# Side-chain changes in a minibinder for NifU-like protein 4

The target was mitochondrial NifU-like protein 4 from Arabidopsis thaliana, a member of a family of iron-sulfur cluster carriers.

Target sequence: LNSRTKDSALPSLNSSLLAQKWNFLGGQRRTMFIQTQSTPNPSSLMFYPGKPVMEVGSADFPNVRSALGSPLAKSIYSIDGVVRVFFGSDFVTVTKSDDVSWDILKPEIFAAVMDFYSSGQPLFLDSQAAAAKDTAISEDDSETVAMIKELLETRIRPAVQDDGGDIEYCGFDPESGIVKLRMQGACSGCPSSSVTLKSGIENMLMHYVSEVKGVEQEFDGEDEEGTLSGEMRVE

Starting sequence of the 69-residue binder: SELEAALRAEYRFVRRFLLRFFLPPIRELRAEGDTPANRREIAEFRDMFDNNMENFGRMLLRRLEAARQ

The two are predicted to dock like this:
């Protein structure tokens, strides 16, 4: 062994070695570091790339078909065990199947996210598909629907998004007084929590909009059989 | 147990979430002034929060009891 290896390359080699040891020990540079955050649903995990994801709003991908328009969502869905993907403003929420552990999935998800940001590909292949806002006021909207949409956008959605999820306005039936919503992201995986969150949203809407008599959850169409029951409404 | 820890986490999540719904209107009403109408509306928001948390707590207890059978 050359006894001079410590001295002859010390300044440059030590800096490089410290950077490599930092990365090896889990200390990553900010631009390449993805942080994770737990959600109340142990099958869901938030991933923070340290870069923006959605510029406006959020996007939910309940199945592989819905992900085909996003290179990032598509690549994450290619990983065995991924059952849902959600984009927030600066995070991605991934939901896994119960028979796969996060220890196996996390490295593959990290790789997919890193590859996406280094590729320079757009988040959506068709930018119009990403821009649709469910709460945008239409000239065809009644005053009641306009009030519902404003409350969802200003009061309800910010609270949901802070916890790794979102909601989507699906419609209002003026005869029954029922607003239809779809829970997205981390909020969709906890049946008891979903019922209670829906009830809180219902209380808010009914308090401000007298025509609202209740809220019902709309299903994704490709959702599993466990959500087909009409018994989810508490009232 | 693992179930109890999971249910505790769910409870904290739902409580935090419902506070984000119901505290802002309460704070806005307090900032408007201490009137009988504002006090009544504040009480309505508190009741909504309390009722939702009570019902949720019952759901979690039923899940815990069912798992112990």

The site lay mainly on two helical stretches of the target, R155 to D163 and S192 to Y208, beside a loop around P40. It combined nonpolar residues such as I156, L197 and M204 with the acidic pair D162 and D163 and a polar patch at S192 and S193. The binder met this surface with two helices.

All structures here were predicted, and each judgment of binding was computed from them rather than measured. Every variant was compared with its parent, the best design at that point.

## Helix 1 and the target loop

The first variant changed L to S at position 18, where the binder's leucine only grazed target T196 and G200. The change was predicted to reduce affinity, and the parent was kept. S18 made no steady contact, and binder N52 lost its hydrogen bond to target S199. Since leucine had touched the target so lightly, it may have served mainly to support the binder's own helices.

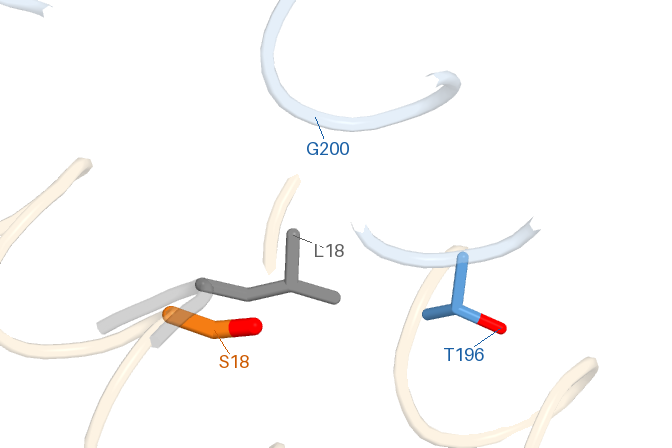
L to S at position 18 is shown with the old side chain in gray, the new one in orange, and target T196 and G200 in blue. In every panel, a dashed line is a polar contact in that particular model; the text goes by what most predictions agree on, which may be fewer bonds.

Next came F to G at position 13, removing a ring that rested against target P40, D163 and L197. In the predictions this appeared to boost binding, and the variant became the parent. G13 only brushed P40 and D163, while binder F17 gained contact with both. The bulky ring had possibly kept helix 1 from settling against the target.

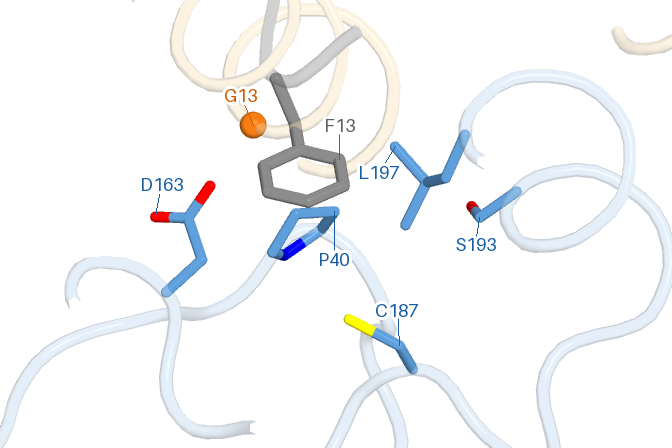
F to G at position 13 is shown with target P40, D163, C187, S193 and L197.

## The polar borders of the site

One variant paired F to L at position 56 with R to K at position 63, both in helix 2. The phenylalanine lay against target S192 and T196, and the arginine hydrogen-bonded to S192. The variant was modelled as an equally effective binder, so the parent stayed. L56 and K63 preserved those contacts, which probably explained the tie.

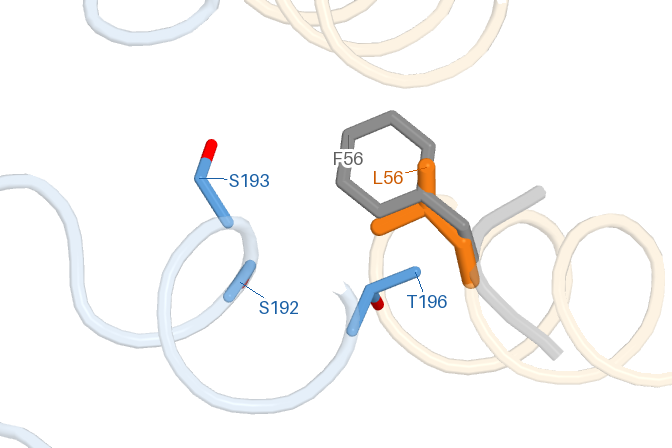
F to L at position 56 is shown with target S192, S193 and T196.

The change of G to D at position 13 placed an acid where glycine had scarcely reached target P40 and D163. With it, the binder was predicted to hold the target as before, and G13 was retained. D13 hydrogen-bonded to target S38 and touched T39, while binder E10 lost a hydrogen bond to target S193. The earlier gain therefore seemed to come from removing the ring more than from any special property of glycine.

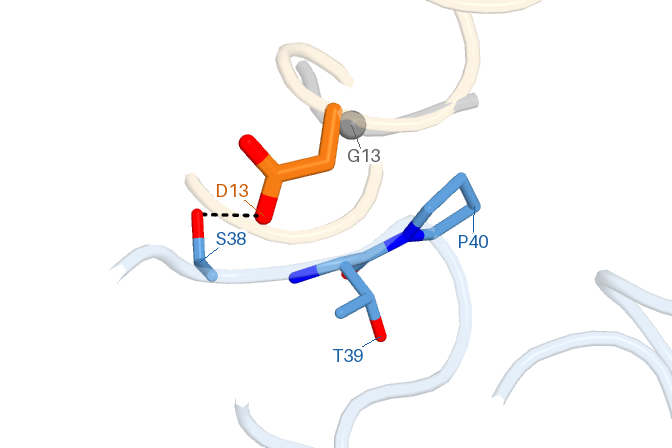
G to D at position 13 is shown with target S38, T39 and P40.

Another variant combined R to L at position 20 with R to H at position 63. Binder R20 touched target A159 and formed salt bridges with D162 and D163, while binder R63 hydrogen-bonded to target S192. Binding was expected to be far weaker than the parent's, and neither change was kept. L20 still touched A159 and D162 but could not pair with the acids, and H63 had no steady contact. Lost charge pairing was a plausible cause, although neither change was tested alone.

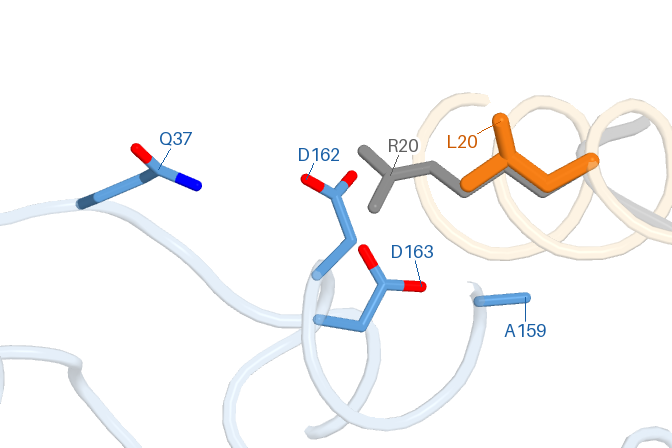
R to L at position 20 is shown with target Q37, A159, D162 and D163.

## Along the target helix from S192 to Y208

The next change was M to S at position 48, whose methionine lay across target N203 and H207. It was classed as affinity-reducing in the predictions and was dropped. Serine still met N203 but no longer reached H207, suggesting that this position needed a longer side chain to cover the histidine.

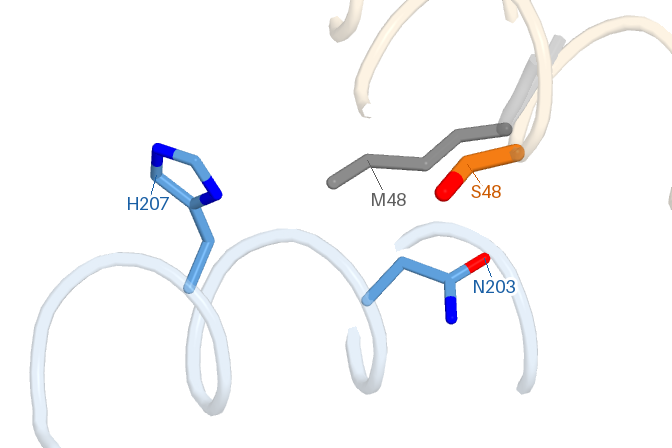
M to S at position 48 is shown with target N203 and H207.

F to L at position 21 was then combined with F to H at position 56. Binder F21 sat among target I156, A159, G200, I201 and M204, and binder F56 against target S192 and T196. The pair appeared to strengthen computed binding, and both changes entered the parent. L21 kept contact with I156, G200 and M204, while H56 kept the ring's contacts and added a hydrogen bond to T196. An easier fit for leucine or the new bond could have helped, and this variant alone could not distinguish them.

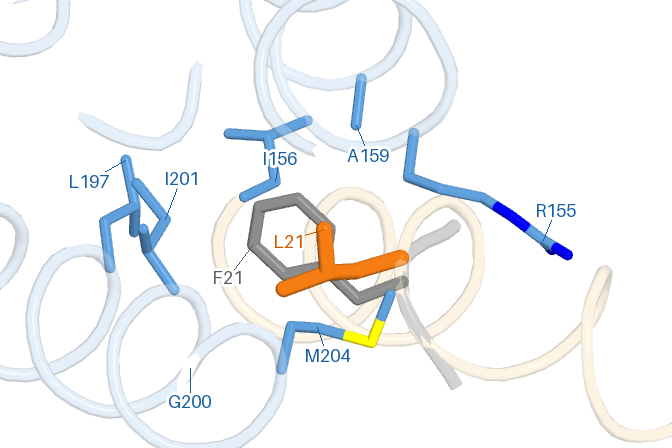
F to L at position 21 is shown with target I156, A159, G200, I201 and M204.

M to Y at position 59 replaced a methionine that leaned on target S192. The variant was predicted to bind about as well as the parent and was not kept. Y59 touched both S192 and target M232, and nearby binder residues reached target V234 and E235. These added contacts with the end of the target chain brought no evident benefit.

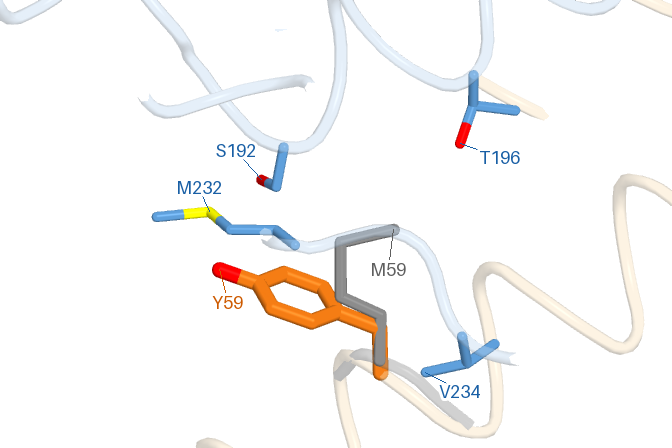
M to Y at position 59 is shown with target S192, T196, M232 and V234.

L to S at position 21 shortened the side chain nestled against target I156, G200 and M204. The modelled binder then held the target more loosely, so leucine stayed. S21 only skimmed target A159 and M204. A small hydroxyl group was probably a poor match for this nonpolar surface.

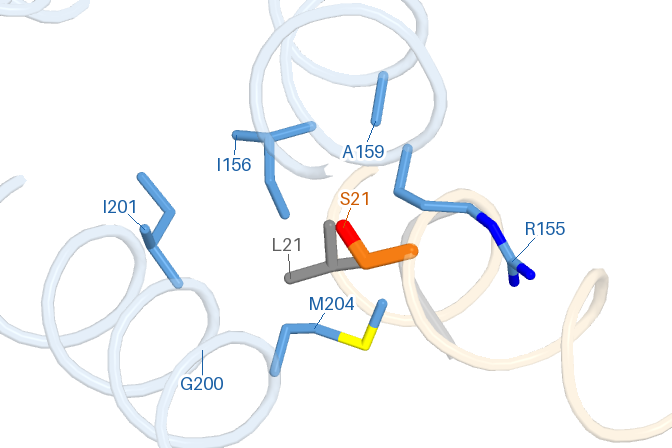
L to S at position 21 is shown with target I156, A159, G200, I201 and M204.

H to F at position 56 restored the starting residue in place of a histidine that touched target S192 and hydrogen-bonded to T196. Expected binding was on par with the parent's, and H56 remained. Phenylalanine touched both residues without the hydrogen bond. That bond thus seemed dispensable, pointing to L21 as the main source of the earlier paired gain.

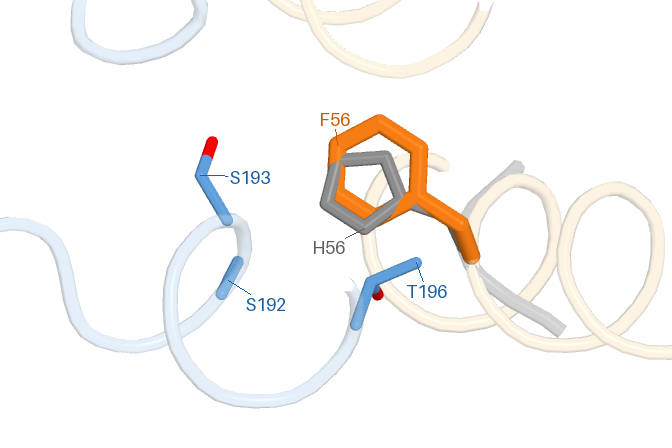
H to F at position 56 is shown with target S192, S193 and T196.

## Between the target helices and beside S192

F to D at position 17 replaced a ring in contact with target A159, V160, D163, L197 and I201. The prediction was affinity-neutral, and the parent was unchanged. D17 lost that packing and brought its negative charge close to target D163. Both effects would ordinarily be unfavorable, so the contacts did not explain the result.

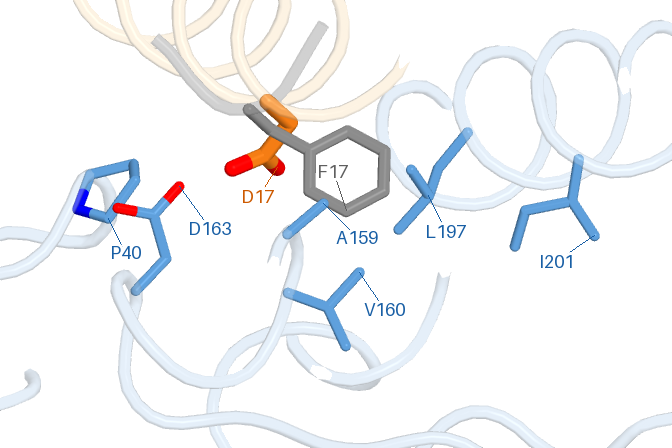
F to D at position 17 is shown with target A159, V160, D163, L197 and I201.

M to N at position 59 put a short amide where methionine met target S192. It appeared neutral in the calculations and was not carried forward. Asparagine made only faint contact with S192, suggesting that close packing there contributed little.

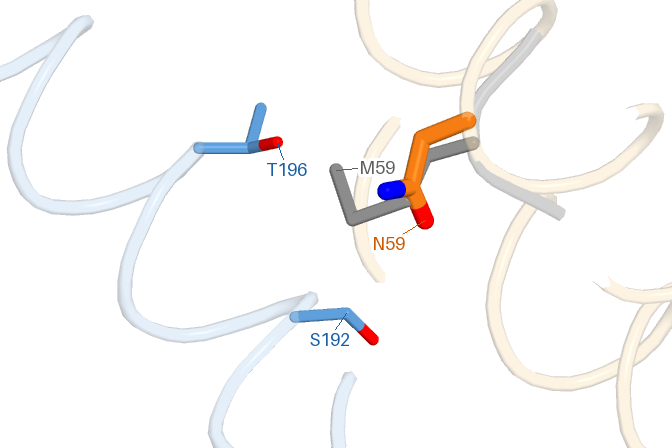
M to N at position 59 is shown with target S192 and T196.

M to Q at position 59 exchanged the same methionine, beside target S192, for a longer amide. This variant was computed to bind as effectively as the parent, which again stayed. Glutamine also just grazed S192. With aromatic and amide replacements faring alike, the position seemed permissive.

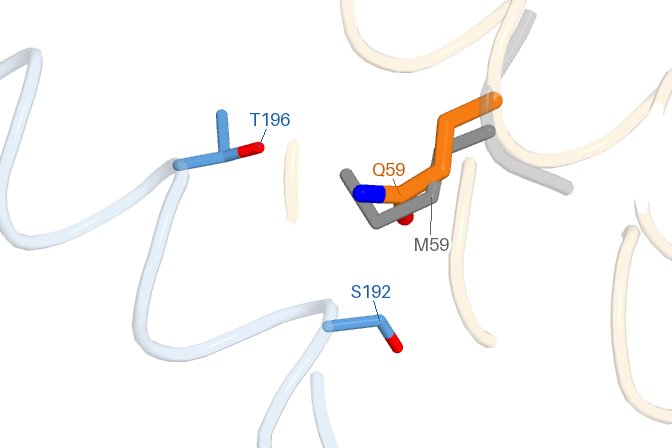
M to Q at position 59 is shown with target S192 and T196.

## The start of helix 1

A to M at position 6 lengthened a side chain that rested on target P42. With this change the binder was predicted to bind more tightly, and the variant became the parent. Yet M6 touched P42 only lightly, and binder R20 lost its salt bridge to target D162. The contacts offered no clear reason for the gain.

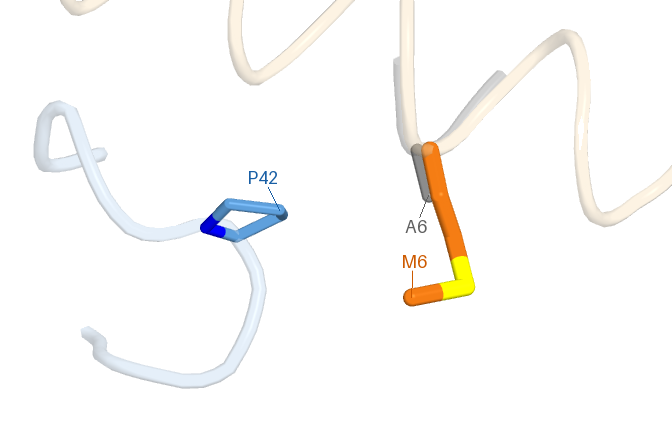
A to M at position 6 is shown with target P42.

E to Q at position 10 was paired with H to F at position 56. Binder E10 touched target P42 and hydrogen-bonded to S192 and the backbone of S193, while binder H56 bonded to target T196. Binding was expected to be weaker than the parent's, and both changes were discarded. Q10 still hydrogen-bonded to both serines but lacked the backbone bond, and F56 could not bond to T196. Because the change at 56 had been neutral in an earlier parent, suspicion fell on position 10. Neutral variants had also lost the backbone bond, so the missing charge may have mattered more.

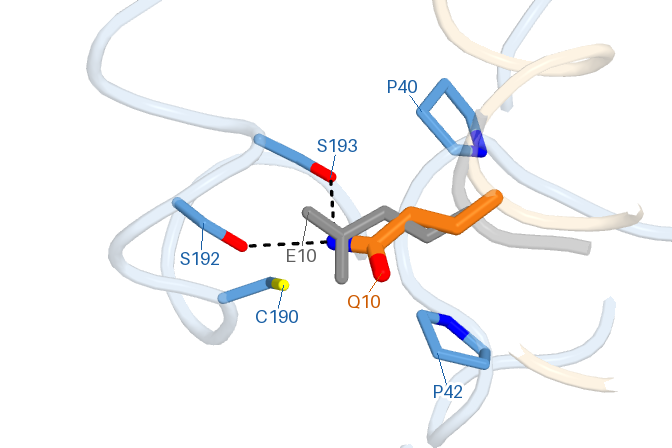
E to Q at position 10 is shown with target P40, P42, C190, S192 and S193.

## Salt bridges and hydrogen bonds on the flanks

E to D at position 28 accompanied N to L at position 52. The glutamate formed a salt bridge with target R155, and the asparagine hydrogen-bonded to target S199 and N203. The pair was predicted to be affinity-neutral and was not retained. D28 kept the salt bridge, while L52 rested against S199 without either hydrogen bond. New contacts elsewhere, including a bond from binder E44 to target H207, may have compensated.

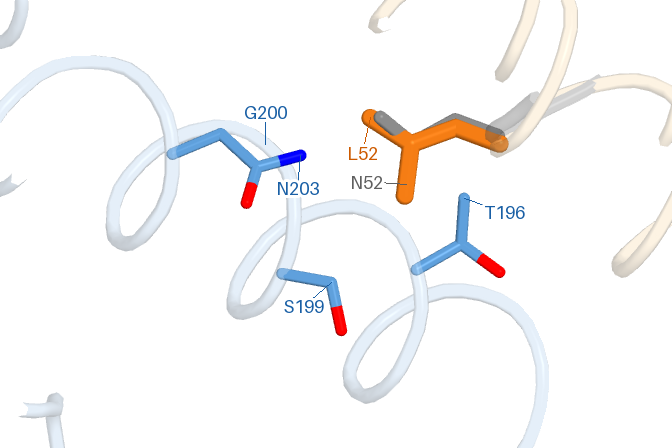
N to L at position 52 is shown with target T196, S199, G200 and N203.

R to K at position 20 replaced an arginine that touched target A159, hydrogen-bonded to the backbone of D162 and formed a salt bridge with D163. The change appeared neutral for modelled binding, so arginine stayed. Lysine lost the backbone bond but kept the packing and the salt bridge, suggesting that a long, positively charged side chain was sufficient.

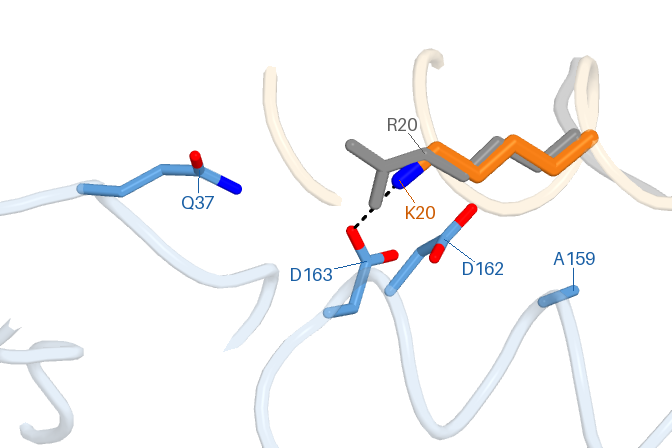
R to K at position 20 is shown with target Q37, A159, D162 and D163.

## The interface as a whole

The best design carried A to M at position 6, F to G at position 13, F to L at position 21 and F to H at position 56. Its predicted binding ranked far above that of the start, and its interface was modelled with confidence.

Final sequence: SELEAMLRAEYRGVRRFLLRLFLPPIRELRAEGDTPANRREIAEFRDMFDNNMENHGRMLLRRLEAARQ

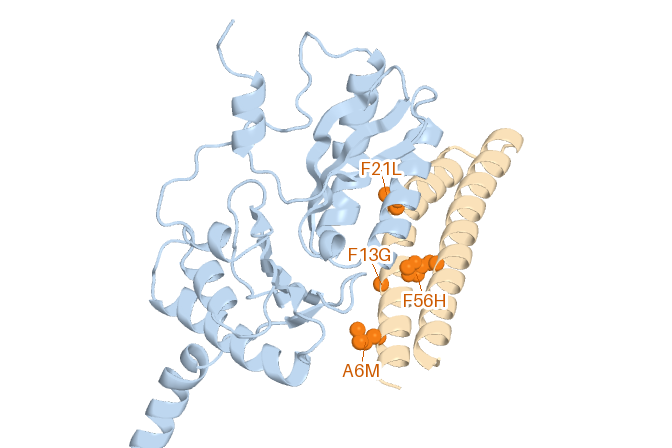
The final complex is shown with the target in pale blue, the binder in pale orange, and the side chains that differ from the start as orange spheres.

At the nonpolar center, the predictions favored a medium-sized hydrophobic residue at binder position 21, facing target I156, G200, I201 and M204. Leucine did better there than serine and, by inference, phenylalanine. They also favored methionine over serine at 48, against target N203 and H207, and leucine over serine at 18. Binder V14, F17, F22 and F45 supplied further packing, although F17 tolerated aspartate and the others were never varied.

At the borders, the predictions favored arginine or lysine at binder position 20, opposite target D163, and probably glutamate at 10, beside target S192 and S193. A long hydrogen-bond donor at 63 may also have helped. Methionine was preferred to alanine at 6 for unclear reasons, while 56 and 59 accepted several kinds of side chain. The choices to avoid, as far as these models showed, were a bulky ring at 13, serine at 18, 21 or 48, and the joint loss of the long basic side chains at 20 and 63.